Tuning a minibinder against a CopC domain

The binder covers a patch of strands and neighboring loops on a CopC domain-containing protein from Commensalibacter. One loop presents a phenylalanine among charged residues, while the strands offer leucine and proline side chains, along with backbone groups available for hydrogen bonding. The binder is a helical minibinder of 71 residues.

Target sequence: MSKKQNKLIFMACCTVLLLSTGTANAIGLKFSNPQPHQKIKAGNQEIHLIYDHEFDPFRSRLLLINQSGQPDLIPATTALNHREVKTSYPLKAGQYILQWHVWNWKGEESTGEIPFEAVNP

Starting binder: SFRAFFEQKIEIFRKVIAKADDPDRERDKYKRRFKDIMDDIIEIFGESKAAELRRLNREFNAKADEIVANN

Computed backbone of the complex, before any changes:
């Protein structure tokens, strides 16, 4: 009786932990420009992302998603440290989601989204 | 643009080849990896863009061959 209850409680705890854990990113974002929910001026603006670990610059991608849900593939320069992505982009006024995808050298993907707005100056 | 994306990636490859012990191996890796990236991009942007992306992939595979040959 005692062993059966302990086994069931242990399995339930492991199951709950597995169900309650989400997919964790192997690489985290330390800094972004634009910052989440930031309002920036429309026009030629710098996009700058800094990560907490080195990523594979070949696989990395940036997608700028407009209000209509249309993605634009942004070519971005990766710094020599392989922890930073930087580019200049001509922003029209509107609401955006900057969606980023980076991979570590083990092939594990990390993703995130940065919502922001560009307003006419 | 798709072309600017390919141009950014080929410049990464050029730097890799400049320091590579085995340039032929690195070129083969480039072609395999970029095919996978291109297929992902086609899935995101739709089949209407596939012809352009496949043409660019062929063009940049030829550029990768040229980079190795000139190394």
């Amino acid at each position: 009786m005692s062993k059966k209850q302990n086994k069931l409680i242990f399995m339930a705890c492991c199951t709950v932990l597995l169900l309650s854990t989400g997919t964790a990113n192997a690489i985290g974002l330390k800094f972004s420009n634009p910052q989440p929910h930031q309002k920036i001026k429309a026009g030629n603006q710098e996009i700058h992302l800094i990560y907490d670990h080195e990523f594979d610059p070949f696989r990395s991608r940036l997608l700028l998603i407009n209000q209509s849900g249309q993605p634009d593939l942004i070519p971005a320069t990766t710094a020599l440290n392989h922890r930073e992505v930087k580019t200049s982009y001509p922003l029209k006024a509107g609401q955006y989601i900057l969606q980023w995808h980076v991979w570590n050298w083990k092939g594990e993907e990390s993703t995130g989204e940065i919502p922001f707005e560009a307003v006419n100056p | 643009s798709f072309r600017a994306f390919f141009e950014q990636k080929i410049e990464i490859f050029r730097k890799v080849i400049a320091k590579a012990d085995d340039p032929d191996r690195e070129r083969d890796k480039y072609k395999r990896r970029f095919k996978d990236i291109m297929d992902d991009i086609i899935e995101i942007f739709g089949e209407s863009k596939a012809a352009e992306l496949r043409r660019l992939n062929r063009e940049f595979n030829a550029k990768a061959d040229e980079i190795v040959a000139n190394n």

All structures and outcomes here are computed predictions, and none has been measured in an experiment. Each step applies substitutions to the baseline, the best design so far. Binder residues discussed below lie at positions 1 to 45, plus Phe60; the others, including Ser60, belong to the target.

Step 1. Y30F and F45W alter the binder's second helix, where Tyr30 rests on target Phe58 and Phe45 covers Leu63, Pro71, Asp72 and Leu73. The pair is computed to be unfavorable. Both new rings keep those partners, but binder Ile44 loses Leu63, so the larger tryptophan may crowd its neighbor.

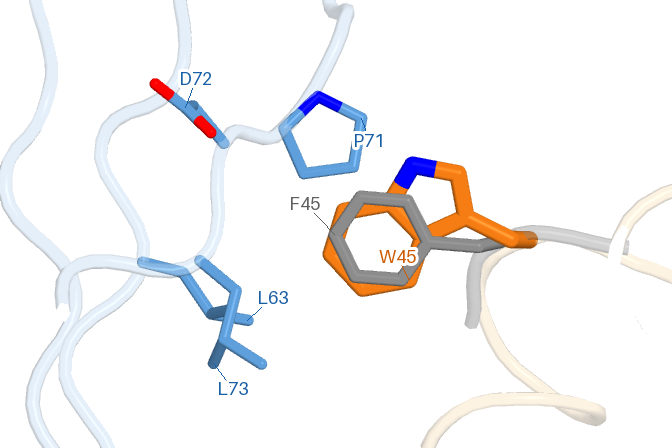
F45W, with the old side chain in gray, the new one in orange, and target Leu63, Pro71, Asp72 and Leu73 in blue. Only one of the repeated predictions is pictured each time, with dashes for its possible hydrogen bonds; only those that persist from model to model count as bonds in the text.

Step 2. A4L, F5Q and F45Y replace Ala4, which touches target Pro75, and Phe5 and Phe45, which share Leu73. This combination is computed to be favorable and becomes the baseline. Leu4 stays on Pro75, Gln5 hydrogen-bonds to the Leu73 backbone, and Tyr45 bonds to the backbone of Pro71 and Leu73. Better coverage of the proline or the new bonds could help, but their effects are not separated.

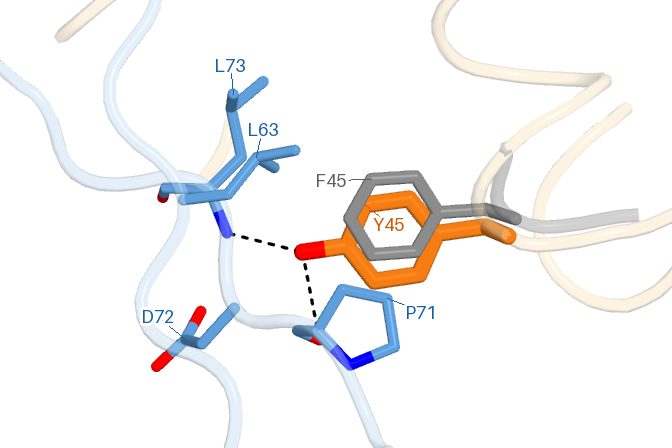
F45Y beside target Leu63, Pro71, Asp72 and Leu73.

Step 3. Q5S and I41V shorten two side chains that meet target Leu73, with Gln5 also touching Pro75. The result is computed to be unfavorable. Ser5 retains only Pro75 and Val41 has no lasting contact, suggesting that both fall short of the leucine.

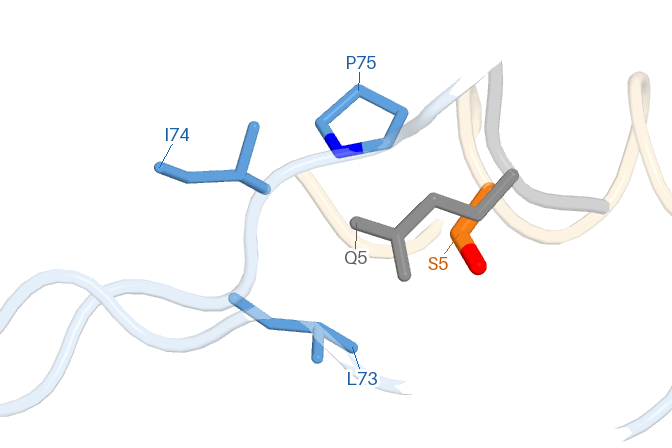
Q5S with target Leu73, Ile74 and Pro75.

Step 4. Q5Y replaces the glutamine bonded to target Leu73, while I37V and F60L change binder residues lying against Phe58. The set is computed to be about neutral, and the baseline stays. Val37 loses Arg59 and Leu60 leaves the target, but Tyr5 bonds to the Ser60 backbone and binder Lys9 gains backbone bonds in the same loop. Gains and losses may cancel.

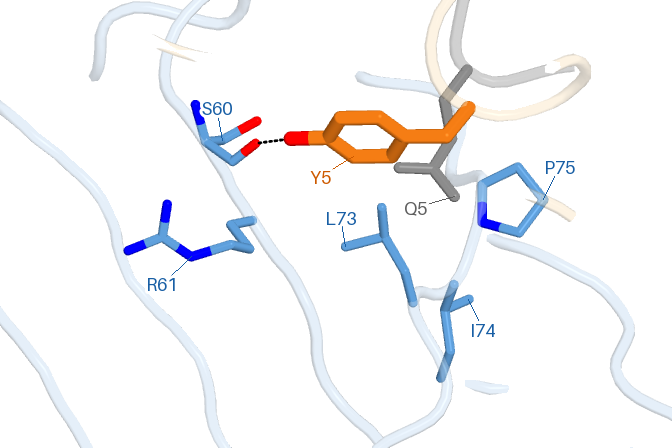
Q5Y with target Ser60, Arg61, Leu73, Ile74 and Pro75.

Step 5. Y30M removes a ring from beside target Phe58, and I44W enlarges a residue that contacts Arg61, Leu63 and Pro71. Together they are computed to be strongly unfavorable. Met30 still meets Phe58, but Trp44 keeps only Leu63. The broad indole may fit poorly where isoleucine sits comfortably.

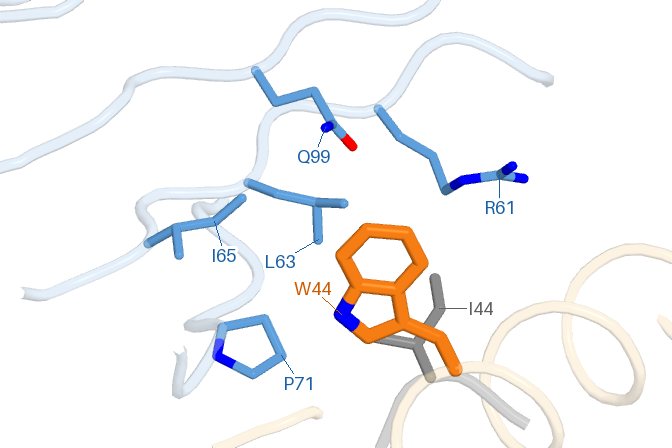
I44W among target Arg61, Leu63, Ile65, Pro71 and Gln99.

Step 6. Q5F restores the starting phenylalanine in place of Gln5, which touches target Leu73 and Pro75 and bonds to the Leu73 backbone. On its own, it is computed to be strongly unfavorable. Phe5 contacts Leu73 without that bond, and binder Ile44 and Phe60 lose Arg61 and Phe58, respectively. In this particular baseline, position 5 seems to benefit from a polar group that reaches the target backbone.

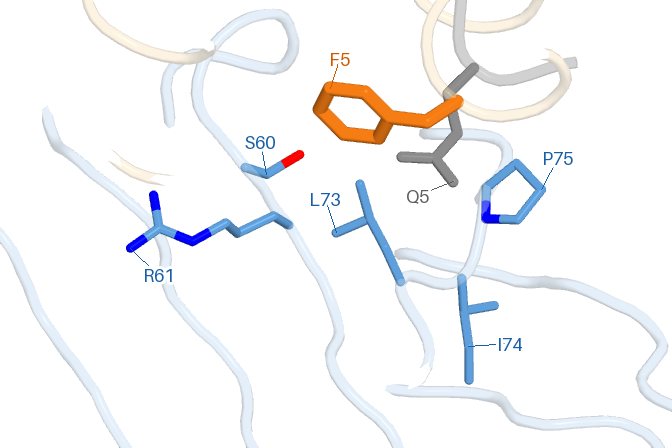
Q5F near target Ser60, Arg61, Leu73, Ile74 and Pro75.

Step 7. K9L and K15M replace two lysines in the first helix. Lys9 lies along target Phe58 and bonds to its backbone, whereas Lys15 only grazes Leu80. The variant is computed to be strongly unfavorable, and it cannot be placed reliably on the target. Losing Lys9 is the likelier cause, since a leucine side chain cannot donate a hydrogen bond.

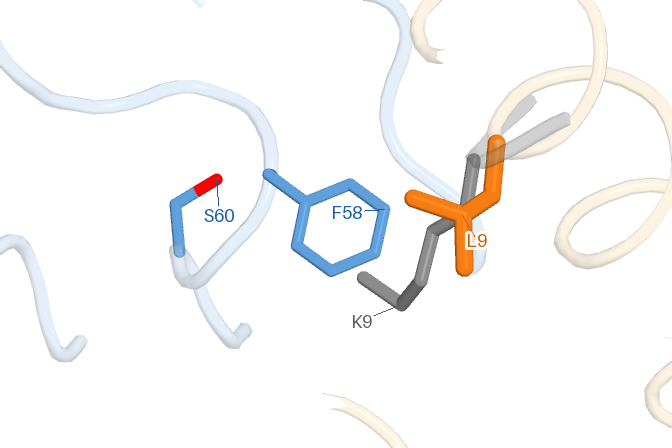
K9L laid onto the baseline pose, with target Phe58 and Ser60.

Step 8. I44T puts a smaller, polar residue where Ile44 meets target Arg61, Leu63 and Pro71. This substitution is computed to be unfavorable. Thr44 only brushes Leu63 and Pro71, so the lost nonpolar contact probably matters.

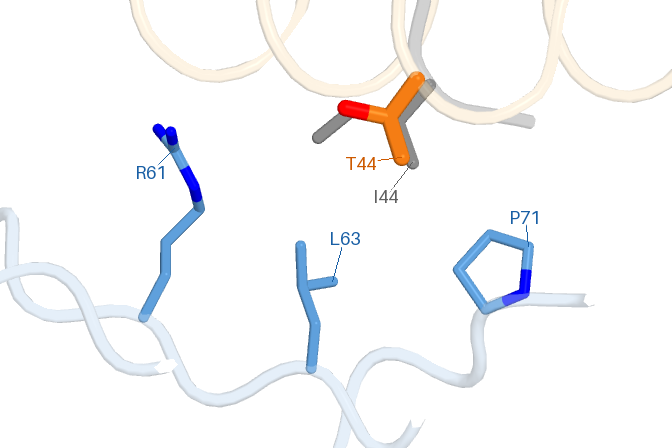
I44T facing target Arg61, Leu63 and Pro71.

Step 9. F2W, Y30W and F34W enlarge the rings of Phe2, on target Leu73, and of Tyr30 and Phe34, on Phe58. The trio is computed to be strongly unfavorable. No dependable bound arrangement emerges; crowding is plausible, but there are no contacts to confirm it.

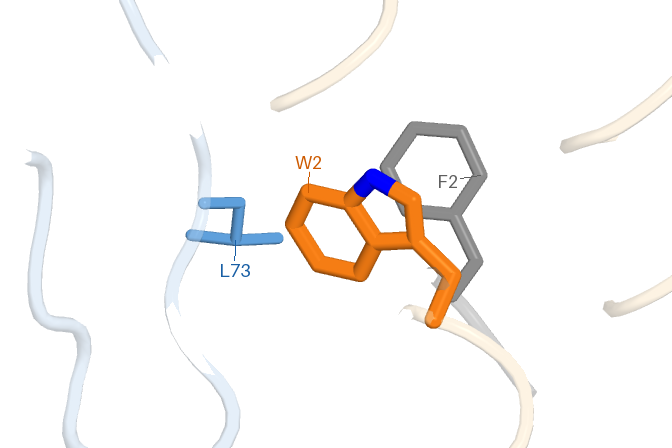
F2W overlaid on the baseline pose beside target Leu73.

Step 10. L4H, K9M and D40S change Leu4 on target Pro75, Lys9 on Phe58, and Asp40, which forms a salt bridge with Arg61. Their joint effect is computed to be strongly unfavorable, leaving the binder's placement uncertain. Replacement of Lys9 is shared with step 7, which hints at its importance without isolating it.

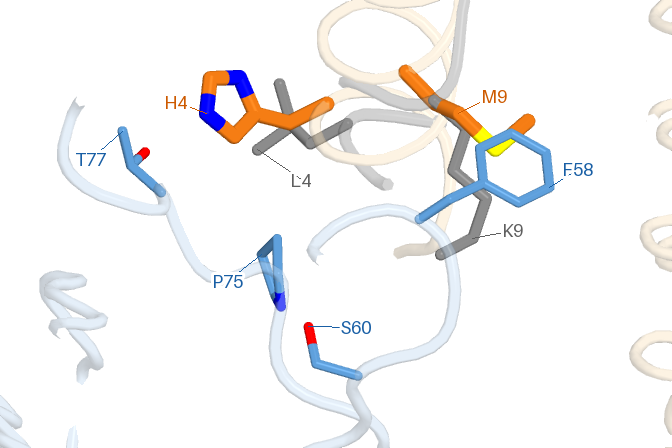
K9M and L4H laid onto the baseline pose, with target Phe58, Ser60, Pro75 and Thr77.

Step 11. I12V, K15E and I41M alter Ile12 against target Pro57 and Phe58, Lys15 near Leu80, and Ile41 against Leu73. This design is computed to be strongly unfavorable. Val12 and Met41 keep their partners, and Glu15 has no stable one. Binder Gln5 shifts its bond to Ile74 and Tyr45 loses its packing against Leu73, but these changes do not clearly explain so large a drop.

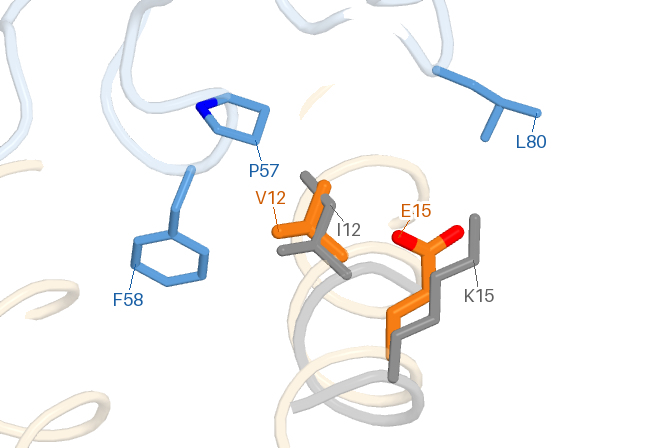
I12V and K15E with target Pro57, Phe58 and Leu80.

Step 12. I41W adds bulk where Ile41 meets target Leu73, and I44V trims the residue spanning Arg61, Leu63 and Pro71. The exchange is computed to be unfavorable. Trp41 stays on Leu73, while Val44 loses Arg61. As with threonine, a shorter reach at position 44 may contribute.

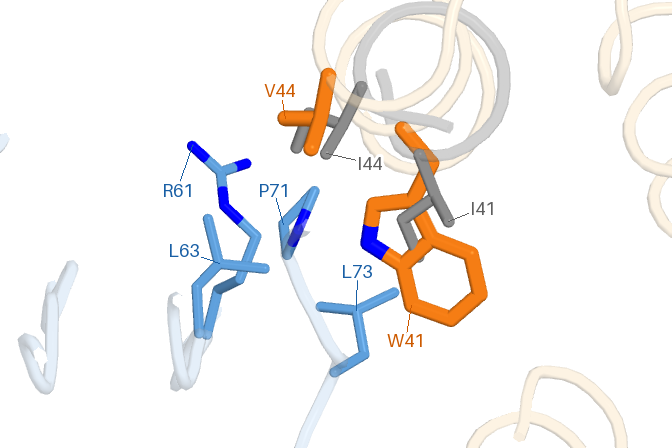
I44V and I41W with target Arg61, Leu63, Pro71 and Leu73.

Step 13. Y45F removes the hydroxyl through which Tyr45 bonds to the backbone of target Pro71 and Leu73. The reversion is computed to be favorable and is carried forward. Phe45 again covers Leu63, Pro71, Asp72 and Leu73, and binder Gln5 moves its bond to Ile74. A well-seated ring apparently outweighs the hydroxyl's bonds, so the gain in step 2 probably comes from the other substitutions.

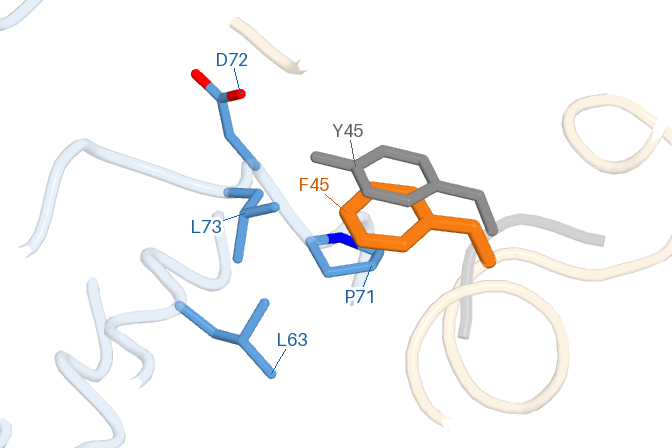
Y45F beside target Leu63, Pro71, Asp72 and Leu73.

Step 14. I37V shortens Ile37, which touches target Phe58 and Arg59, and D40Y replaces Asp40, now only in light contact with Arg61. The two are computed to be strongly unfavorable. Tyr40 leans on Arg61, but Val37 loses Arg59, binder Ile44 loses Arg61, and Phe45 loses Leu63. Since I37V is tolerated in step 4, suspicion falls on trading the acid for a bulky ring.

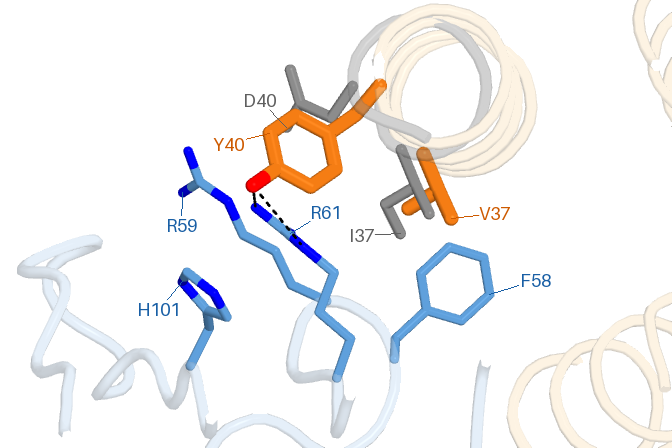
I37V and D40Y with target Phe58, Arg59, Arg61 and His101.

Step 15. F34Q and F60M replace binder rings in the second and third helices that both contact target Phe58. The change is computed to be unfavorable. Gln34 scarcely reaches Phe58 and Met60 makes no consistent contact, which probably leaves the target ring less well enclosed.

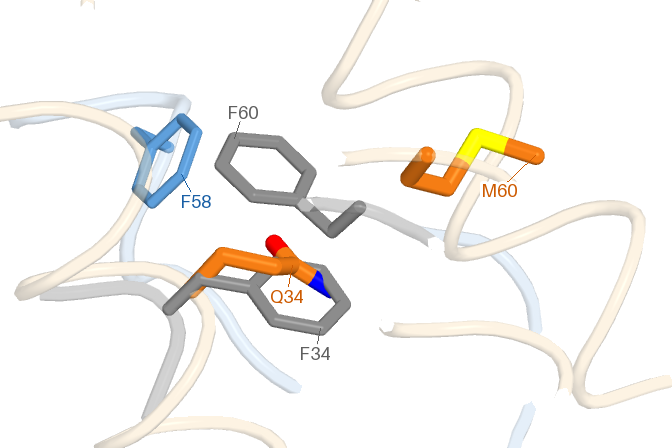
F34Q and F60M around target Phe58.

Step 16. F2I and F34V put branched side chains in place of Phe2, on target Leu73, and Phe34, on Phe58. This pairing is computed to be strongly unfavorable. Ile2 loses its hold, Val34 only skims Phe58, and binder Ile37 and Phe60 also lose that ring. The smaller residues seem to loosen both nonpolar patches, despite some new contacts elsewhere.

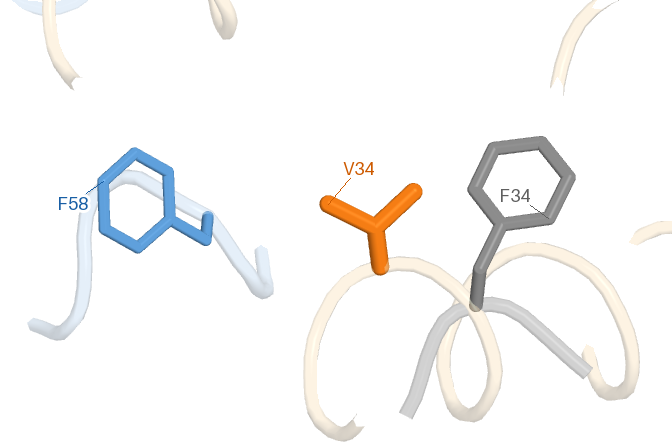
F34V next to target Phe58.

Step 17. S1W changes the binder's first residue, whose backbone bonds to that of target Leu73, and I37M replaces the isoleucine on Phe58 and Arg59. The outcome is computed to be strongly unfavorable. Trp1 spreads over Leu73, Ile74 and Pro75, but Met37 hardly meets Phe58, and binder Gln5 and Lys9 lose their bonds to Ile74 and Phe58. The added contacts may displace more useful ones.

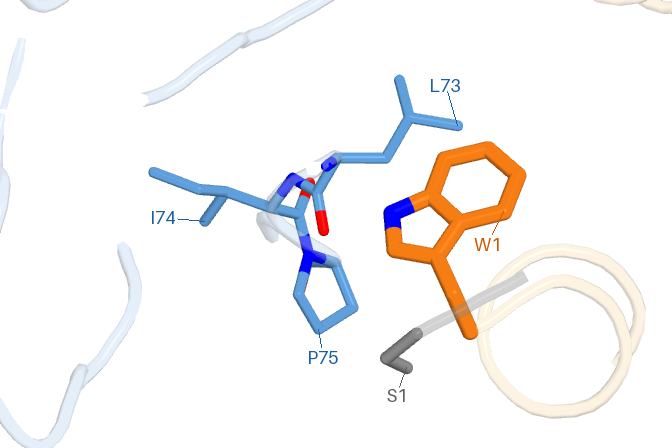
S1W with target Leu73, Ile74 and Pro75.

Step 18. Q5F and I41L change two residues on target Leu73, with Gln5 also touching Pro75 and bonding to Ile74. The pair is computed to be favorable, giving a new baseline. Phe5 and Leu41 both contact Leu73, and binder Lys9 gains backbone bonds to Pro57 and Ser60. Those bonds also appear in step 6, so the opposite outcome more likely reflects the company Phe5 now keeps: Leu41 and Phe45 instead of Ile41 and Tyr45.

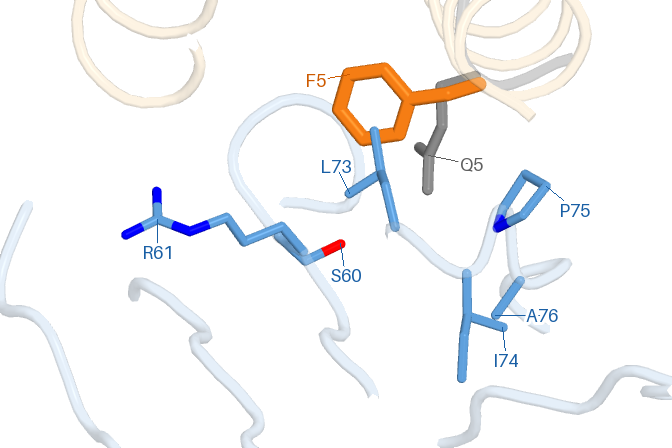
Q5F among target Ser60, Arg61, Leu73, Ile74, Pro75 and Ala76.

Step 19. L4A, V16A and R33Y replace Leu4 on target Pro75, Val16, which has no regular target partner, and Arg33, which touches Phe58 and forms a salt bridge with Asp56. The net effect is computed to be roughly neutral, so the baseline stands. Ala4 still meets Pro75, and Tyr33 lies against Phe58 and Arg59, perhaps making up for the lost salt bridge.

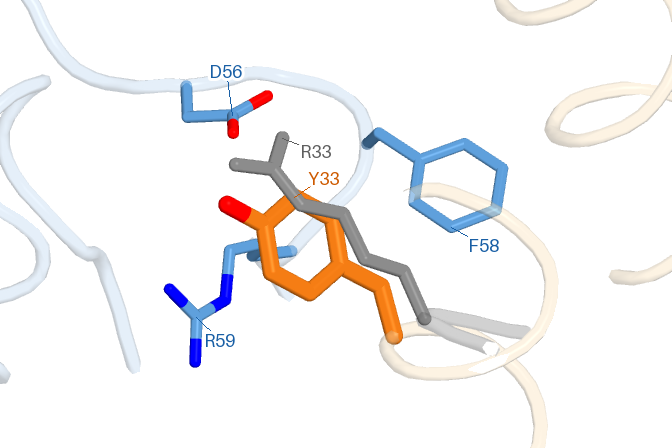
R33Y with target Asp56, Phe58 and Arg59.

The best design overall comes from step 18: SFRLFFEQKIEIFRKVIAKADDPDRERDKYKRRFKDIMDDLIEIFGESKAAELRRLNREFNAKADEIVANN

It differs from the start only by A4L and I41L, because positions 5 and 45 have returned to phenylalanine. Even so, it is computed to be far more favorable, with a confidently predicted interface.

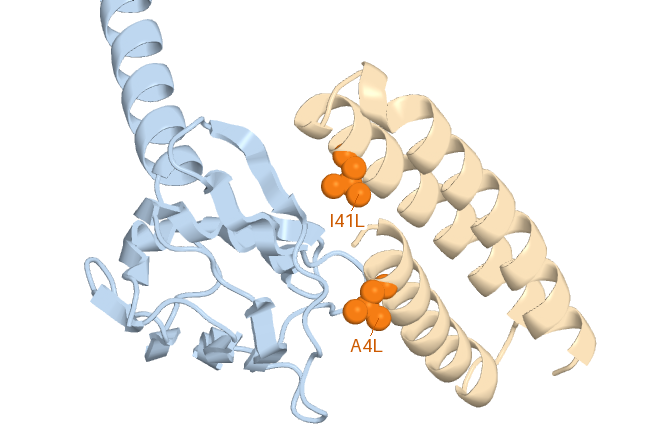
The final complex, with the target in pale blue, the binder in pale orange, and the side chains changed by A4L and I41L as orange spheres.

The predictions favor a binder that encloses two target side chains, Phe58 and Leu73. Around Phe58, that means aromatic residues at binder positions 30, 34 and 60, isoleucines at 12 and 37, and Lys9 donating hydrogen bonds to the loop backbone. Around Leu73, they favor phenylalanines at 2, 5 and 45 together with Leu41, flanked by Leu4 on Pro75 and Ile44 on Leu63 and Pro71. The preference at position 5 appears to depend on its neighbors. Binder Arg33 and Asp40 add salt bridges to Asp56 and Arg61, although the first seems replaceable.

The predictions disfavor threonine at 44 and prefer phenylalanine to tyrosine at 45. Variants with several substitutions also argue, less directly, against replacing Lys9, shrinking the rings at 2 and 34, or introducing tryptophan at the interface.